Side-chain replacements in a minibinder against a uracil-DNA glycosylase-like protein

An aspartate on a strand stood out in this site, which was otherwise built mostly from loops and short stretches of helix. It belonged to a uracil-DNA glycosylase-like domain-containing protein from Nitrobacteraceae, the target of a 65-residue minibinder. All structures and binding effects described here were computed, and none is an experimental finding.

Target sequence: MTDVLSDLLQHSLRIVLCGTAAGTTSAAERAYYAHRQNKFWKILHETGLTPELLRPNQYRNLLQYRIGLTDLVKAGVGMDRATLPKLTAVDRARLSNAIATFRPRFLAFTSKTAGEKFFDSKRDYGEQLEPIGDTRVWILPSTSGAANGSWRPEIWHRFADEVRAANARESH

Starting binder, the first parent sequence: MLTPEERERIREALKRLEDENLSPAERRAILREAFEVAGLGKEFDELDPETAAEVLSMLTGDDFH

The predicted pose of the binder on its target:
Amino acid sequence: MTDVLSDLLQHSLRIVLCGTAAGTTSAAERAYYAHRQNKFWKILHETGLTPELLRPNQYRNLLQYRIGLTDLVKAGVGMDRATLPKLTAVDRARLSNAIATFRPRFLAFTSKTAGEKFFDSKRDYGEQLEPIGDTRVWILPSTSGAANGSWRPEIWHRFADEVRAANARESH
Amino acid sequence: MLTPEERERIREALKRLEDENLSPAERRAILREAFEVAGLGKEFDELDPETAAEVLSMLTGDDFH
């Protein structure tokens, strides 16, 4: 199977952000978080993780800010109800191997579902007790317009603060 | 597998959920109806609202990156 969106990964990243899978708009536009109602690009800018508001088609510019992107499921858009998206052992291993290879300081799931699928357990937003190697793991509220009723931007702000705190300790 | 009609009804529910002015009760009702359309009414009771919205998006392939 061919990836719907290629991973945006390299060494020396502060953050890798990991969603569940690309939606139809993102697949059609070949750009992460491309749906107009998605708050992803806005919250990255509002938290200061990016110095400017990027458009979805500029997602490759995230590498300049040491931010990478991936998804739990790289193939397929939409899923049938008989097999609701489940992480296979291969999908879980693929993410774990990528994190072990690139060793970002933080891995953050961009929805509770993404985090719970990875851990195979119920989770709360925020930093998780289980790192991957030295990589700290967070679960963030979904940026989807359909999740507006659950939107908690303060958790994204806390994440950004923690990223900056970790970076300051290493940079001086 | 969702029929085309079921998929469209779920897409309409996802669009309605974008309205920031919906009450929690209105959001829950929209989510429940969409889960019933998908044949997942029993599963709905186990999910918090963000997770429920993402499940619907995964079924249609919409919006939740």

Candidate 1. With E54R and H65R, the binder was predicted to bind far less strongly than the parent sequence. Binder E54 had hydrogen-bonded to target T20, S111 and T113, and binder H65 to that aspartate, target D71. The variant could not be placed reliably. Arginine was plausibly too long for either site, though the two effects could not be separated.

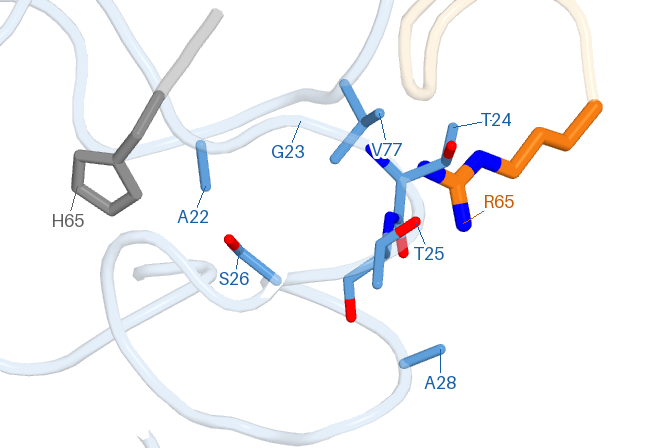
H65R overlaid on the earlier pose, with the old side chain gray, the new one orange, and target residues including A22, T24 and S26 blue. Throughout, dashed lines are the polar contacts of just the one model drawn; the text counts only contacts that most of the models share.

Candidate 2. For E54N with M58L, the computed verdict was an improved binder, and it became the parent sequence. Of glutamate's hydrogen bonds, N54 kept only that to target T113. One helical turn along, L58 preserved methionine's contact with target T20 and backbone bond to M79, while adding packing against M79 and L84. The branched leucine may have fitted this hydrophobic patch well enough to offset the lost bonds.

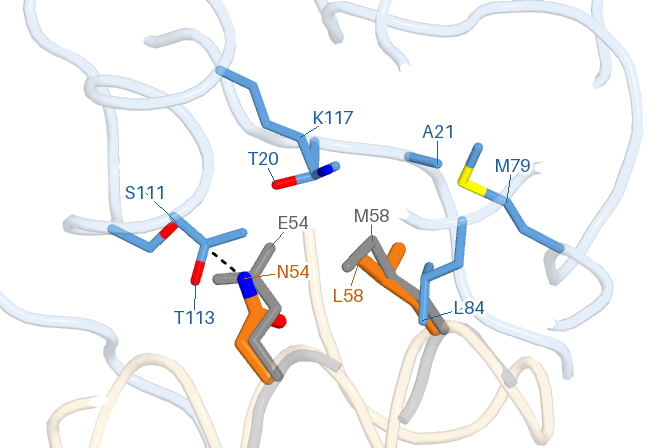
M58L and E54N beside target T20, M79, L84 and T113.

Candidate 3. For R11I, E46D and N54E, predicted binding was higher, and all three were carried forward. The restored E54 again reached target T20 and S111 as well as T113. Binder D46 kept the backbone bond to target K122, and position 11 made no lasting contact before or after. A carboxylate suits a cluster of hydroxyl-bearing residues, but its contribution was not isolated.

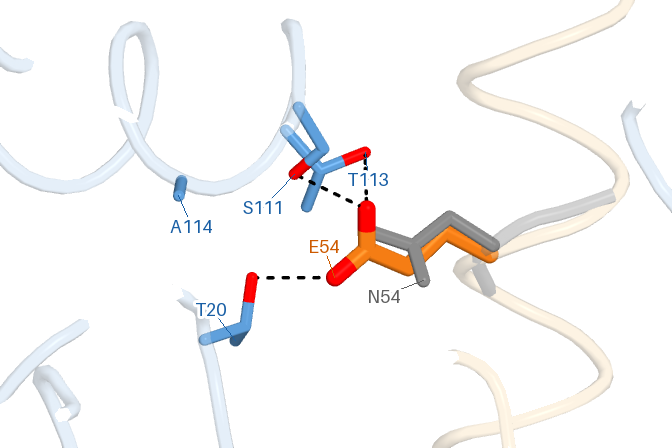
N54E among target T20, S111, T113 and A114.

Candidate 4. E54L and V55F were expected to leave the binder far less able to bind, and no dependable pose emerged. Leucine could not supply glutamate's hydrogen bonds, and phenylalanine may have crowded target L84, against which binder V55 had rested.

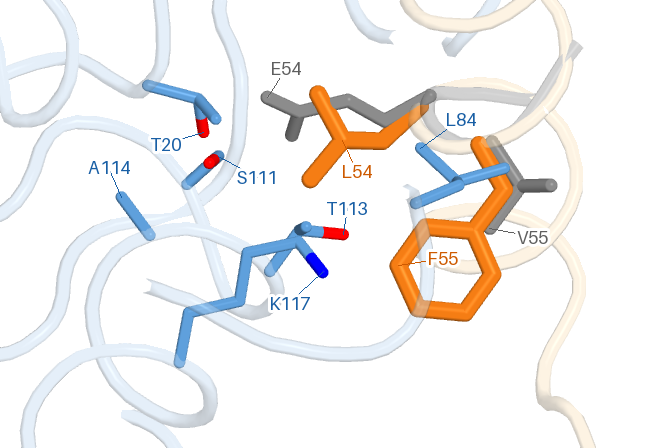
E54L and V55F overlaid on the earlier pose, near target T20, L84 and T113.

Candidate 5. The predicted call on E18M with G61E was greatly reduced binding. M18 retained the contacts with target Q37, G145 and N148, while E61 kept backbone bonding to target T24 and added packing on V77. Elsewhere, binder L17, D63 and F64 lost packing on target A146, G23 and A147, respectively. Replacing glycine may have strained the binder's tail, but the contacts at the replaced positions did not explain the drop.

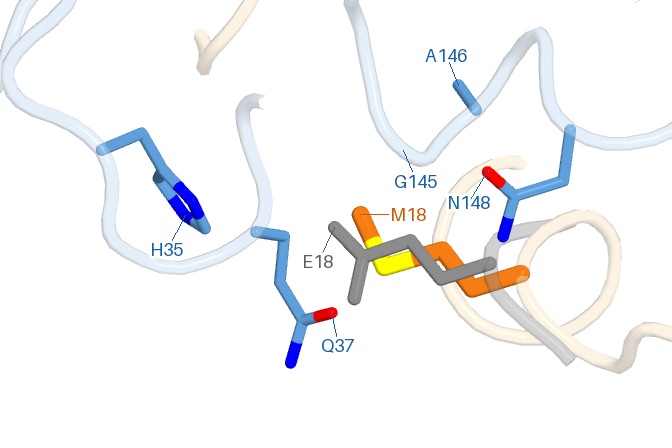
E18M beside target Q37, G145 and N148.

Candidate 6. With E18K and E54M, modelled affinity was far lower than that of the parent sequence, and the binding mode was uncertain. Methionine presumably could not satisfy the target's hydroxyl cluster, while lysine reversed the charge beside target Q37. Either could have been responsible.

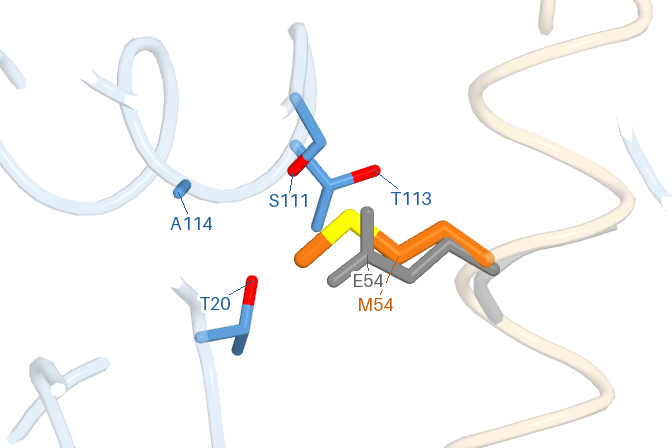
E54M overlaid on the earlier pose, among target T20, S111 and T113.

Candidate 7. The variant carrying L17F, A53F and E54Q was predicted to bind far less strongly, with no trustworthy placement. Binder L17 and A53 had both rested on target A146, where there was probably little room for two aromatic rings. Glutamine also removed the charge at position 54.

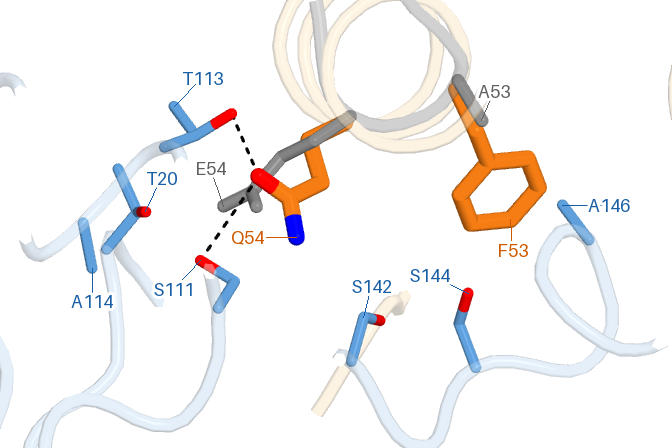
E54Q and A53F with target T20, S111, T113 and A146.

Candidate 8. For E50W, A53D and L59R, the computed verdict was a severely impaired binder, without a reliable pose. Binder E50 had hydrogen-bonded to target Y125 and the backbone of K112 and S142, a network tryptophan was unlikely to reproduce. The other replacements put charges where nonpolar side chains had met target A146, R81 and L84.

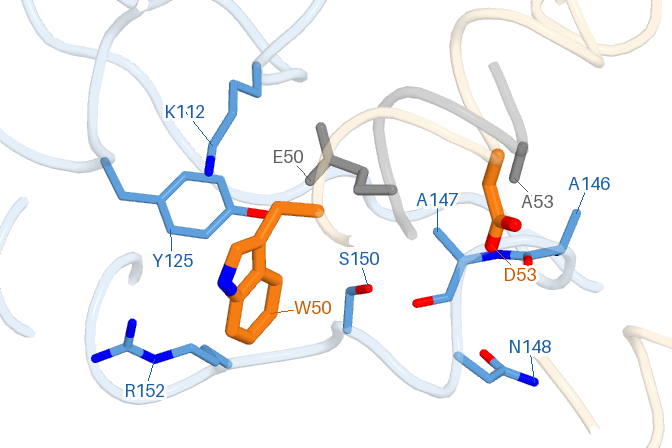
E50W and A53D overlaid on the earlier pose, near target K112, Y125 and A146.

Candidate 9. For L2Q with V55M, predicted binding was lower. Binder L2 had only grazed target R81, and Q2 made no persistent contact. Binder V55 had packed against target L84, which M55 scarcely reached, suggesting that the compact valine fitted better than a longer, flexible chain.

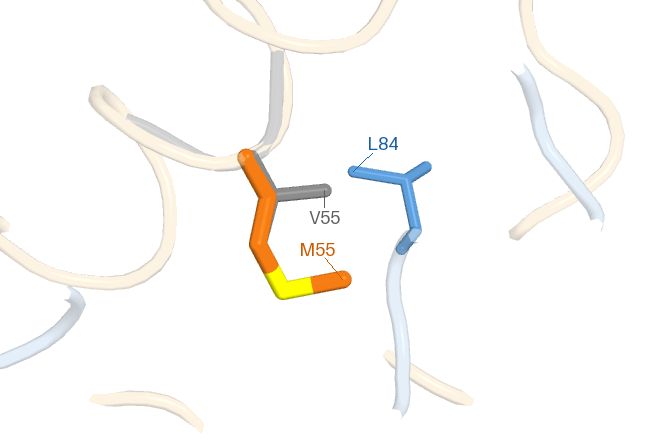
V55M next to target L84.

Candidate 10. A29S and L47Y were expected to leave the binder better able to bind, and both were kept. Neither position, in the second helix and the loop before the fourth, steadily touched the target before or after. Binder T51 gained packing on target K112 while binder E50 lost it on target S111, and the tail's contacts shifted. Any benefit was presumably indirect.

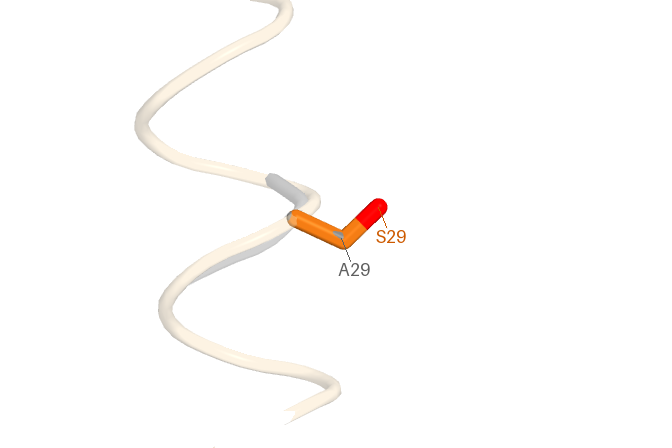
A29S, with no target residue near enough to be drawn.

Candidate 11. The predicted call on E43Q, Y47L and L58M was greatly reduced binding. Positions 43 and 47 made no lasting target contact. M58 kept the backbone bond to target M79 but traded packing on T20, M79 and L84 for K117. This agreed with a preference for leucine, although Y47 was removed too, and the contact between binder T51 and target K112 disappeared.

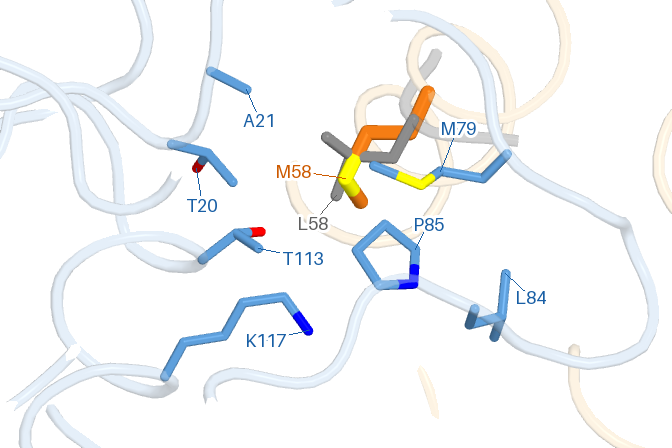
L58M among target T20, M79, L84 and K117.

Candidate 12. With E8A and D62A, modelled affinity was higher, and this became the parent sequence. Position 8, in the first helix, had no steady target partner, and tail position 62 only brushed the target with either side chain. Binder E50 and H65 regained packing on target S111 and G19, respectively. Shedding negative charge may have helped an acidic binder settle, but direct contacts offered little explanation.

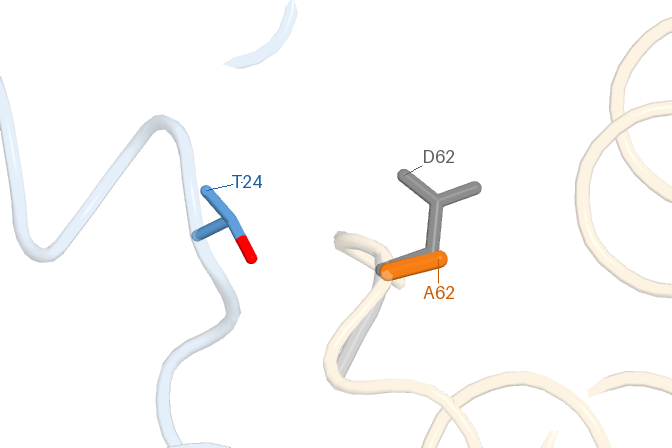
D62A next to target T24.

Candidate 13. The variant carrying L40R, E54D and L58M was predicted to bind far less strongly. R40 only skimmed target R81, a like charge, where leucine had packed. D54, presumably too short to span the hydroxyl cluster, bonded only to target T113. M58 lost the packing on target T20 and M79 and the backbone bond to M79. Since N54 had been tolerated with similarly reduced bonding, those missing bonds at position 54 were unlikely to explain everything.

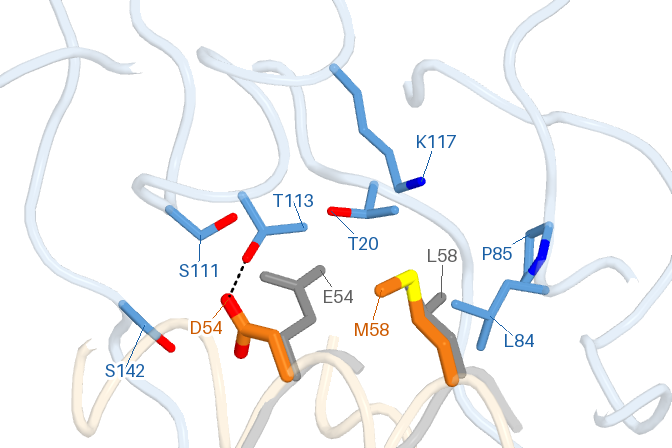
L58M and E54D with target T20, L84, T113 and K117.

Candidate 14. For L17M with E18H, predicted binding was far lower, and the complex could not be modelled with confidence. The original pair in the first helix had lain against target Q37, G145, A146 and N148. That surface may have been sensitive to side-chain shape, but no pose was available to show how.

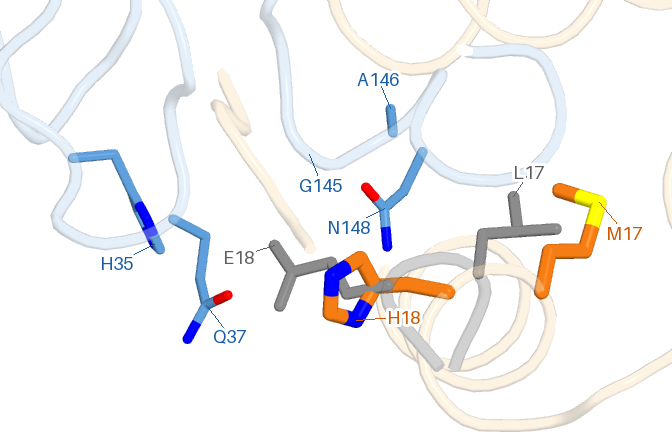
E18H and L17M beside target Q37, G145, A146 and N148.

Candidate 15. L59R and D63Q were expected to leave the binder far less able to bind. Binder D63 had hydrogen-bonded to the backbone of target T24, T25 and S26 and to the latter two side chains, much as aspartate often caps the start of a helix. Q63 lost this whole network. R59 gained bonds to the backbone of target R81 and A82 but left L84. The lost cap seemed a likely cost, though it was not tested alone.

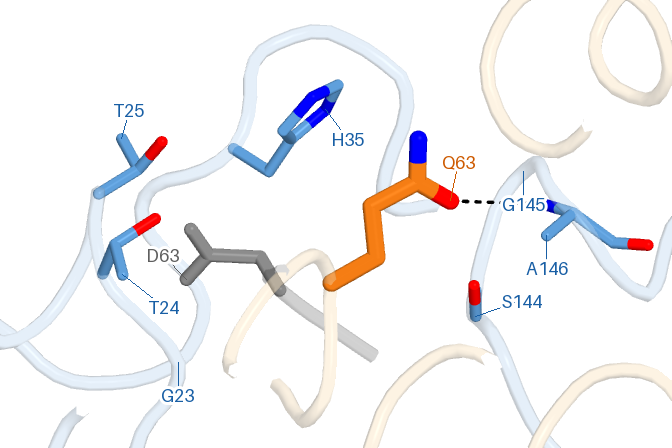
D63Q near target T24, T25, H35 and S144.

Candidate 16. The predicted call on L40Y, L58V and H65V was greatly reduced binding. Y40 added a bond to the backbone of target R81 and packing on L84, and V58 kept leucine's partners. V65 still touched target G19, A21 and Y33 but lost the hydrogen bonds to D71 and S26. This suggested that the pocket needed a polar partner for its aspartate, although the other replacements may have contributed.

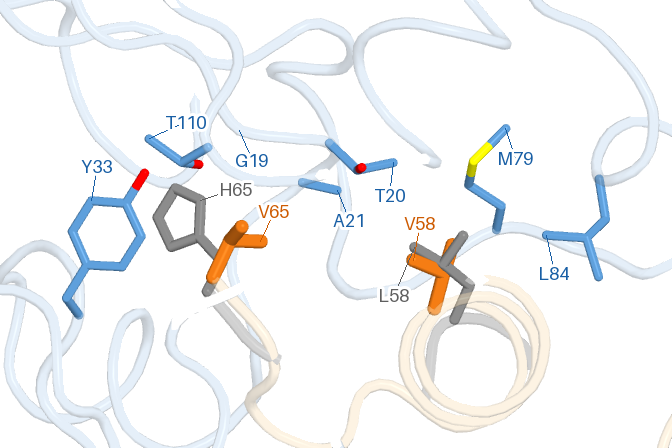
H65V and L58V with target G19, Y33, M79 and L84.

The best design was candidate 12, which carried E8A, R11I, A29S, E46D, L47Y, M58L and D62A. It was predicted to bind far better than the starting binder, through a confidently modelled interface.

Final sequence: MLTPEERARIIEALKRLEDENLSPAERRSILREAFEVAGLGKEFDDYDPETAAEVLSLLTGADFH

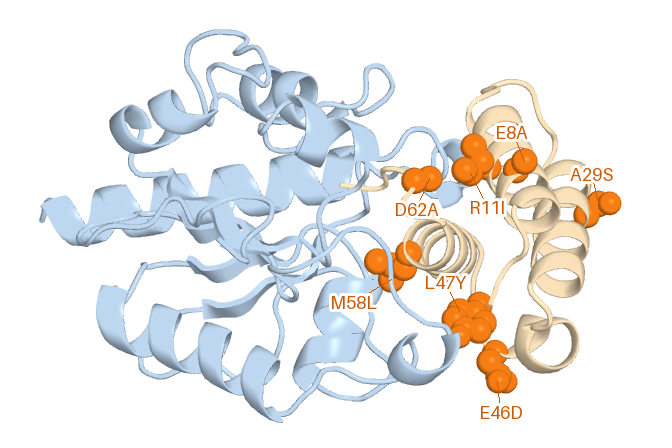
The whole final complex, with the target pale blue, the binder pale orange, and side chains that differ from the start as orange spheres.

Because every candidate combined replacements, preferences at single positions remained inferences. On the binder's fourth helix, the predictions favored glutamate at 50 for target Y125 and nearby backbone, and glutamate at 54 for target T20, S111 and T113, with asparagine tolerated there. Around these they favored a small A53 against target A146, and aliphatic V55, L58 and L59 toward the patch around target L84. In the tail they favored aspartate at 63 for target T24 to S26 and histidine at 65 for target D71, while binder L17 and E18 were best left in place.

Replacements away from the interface often accompanied predicted gains. The predictions went against candidates with bulky residues at 50 or 53, hydrophobic or basic residues at 54, arginine at 40 or 59, a return to methionine at 58, or glutamate in place of the tail's G61.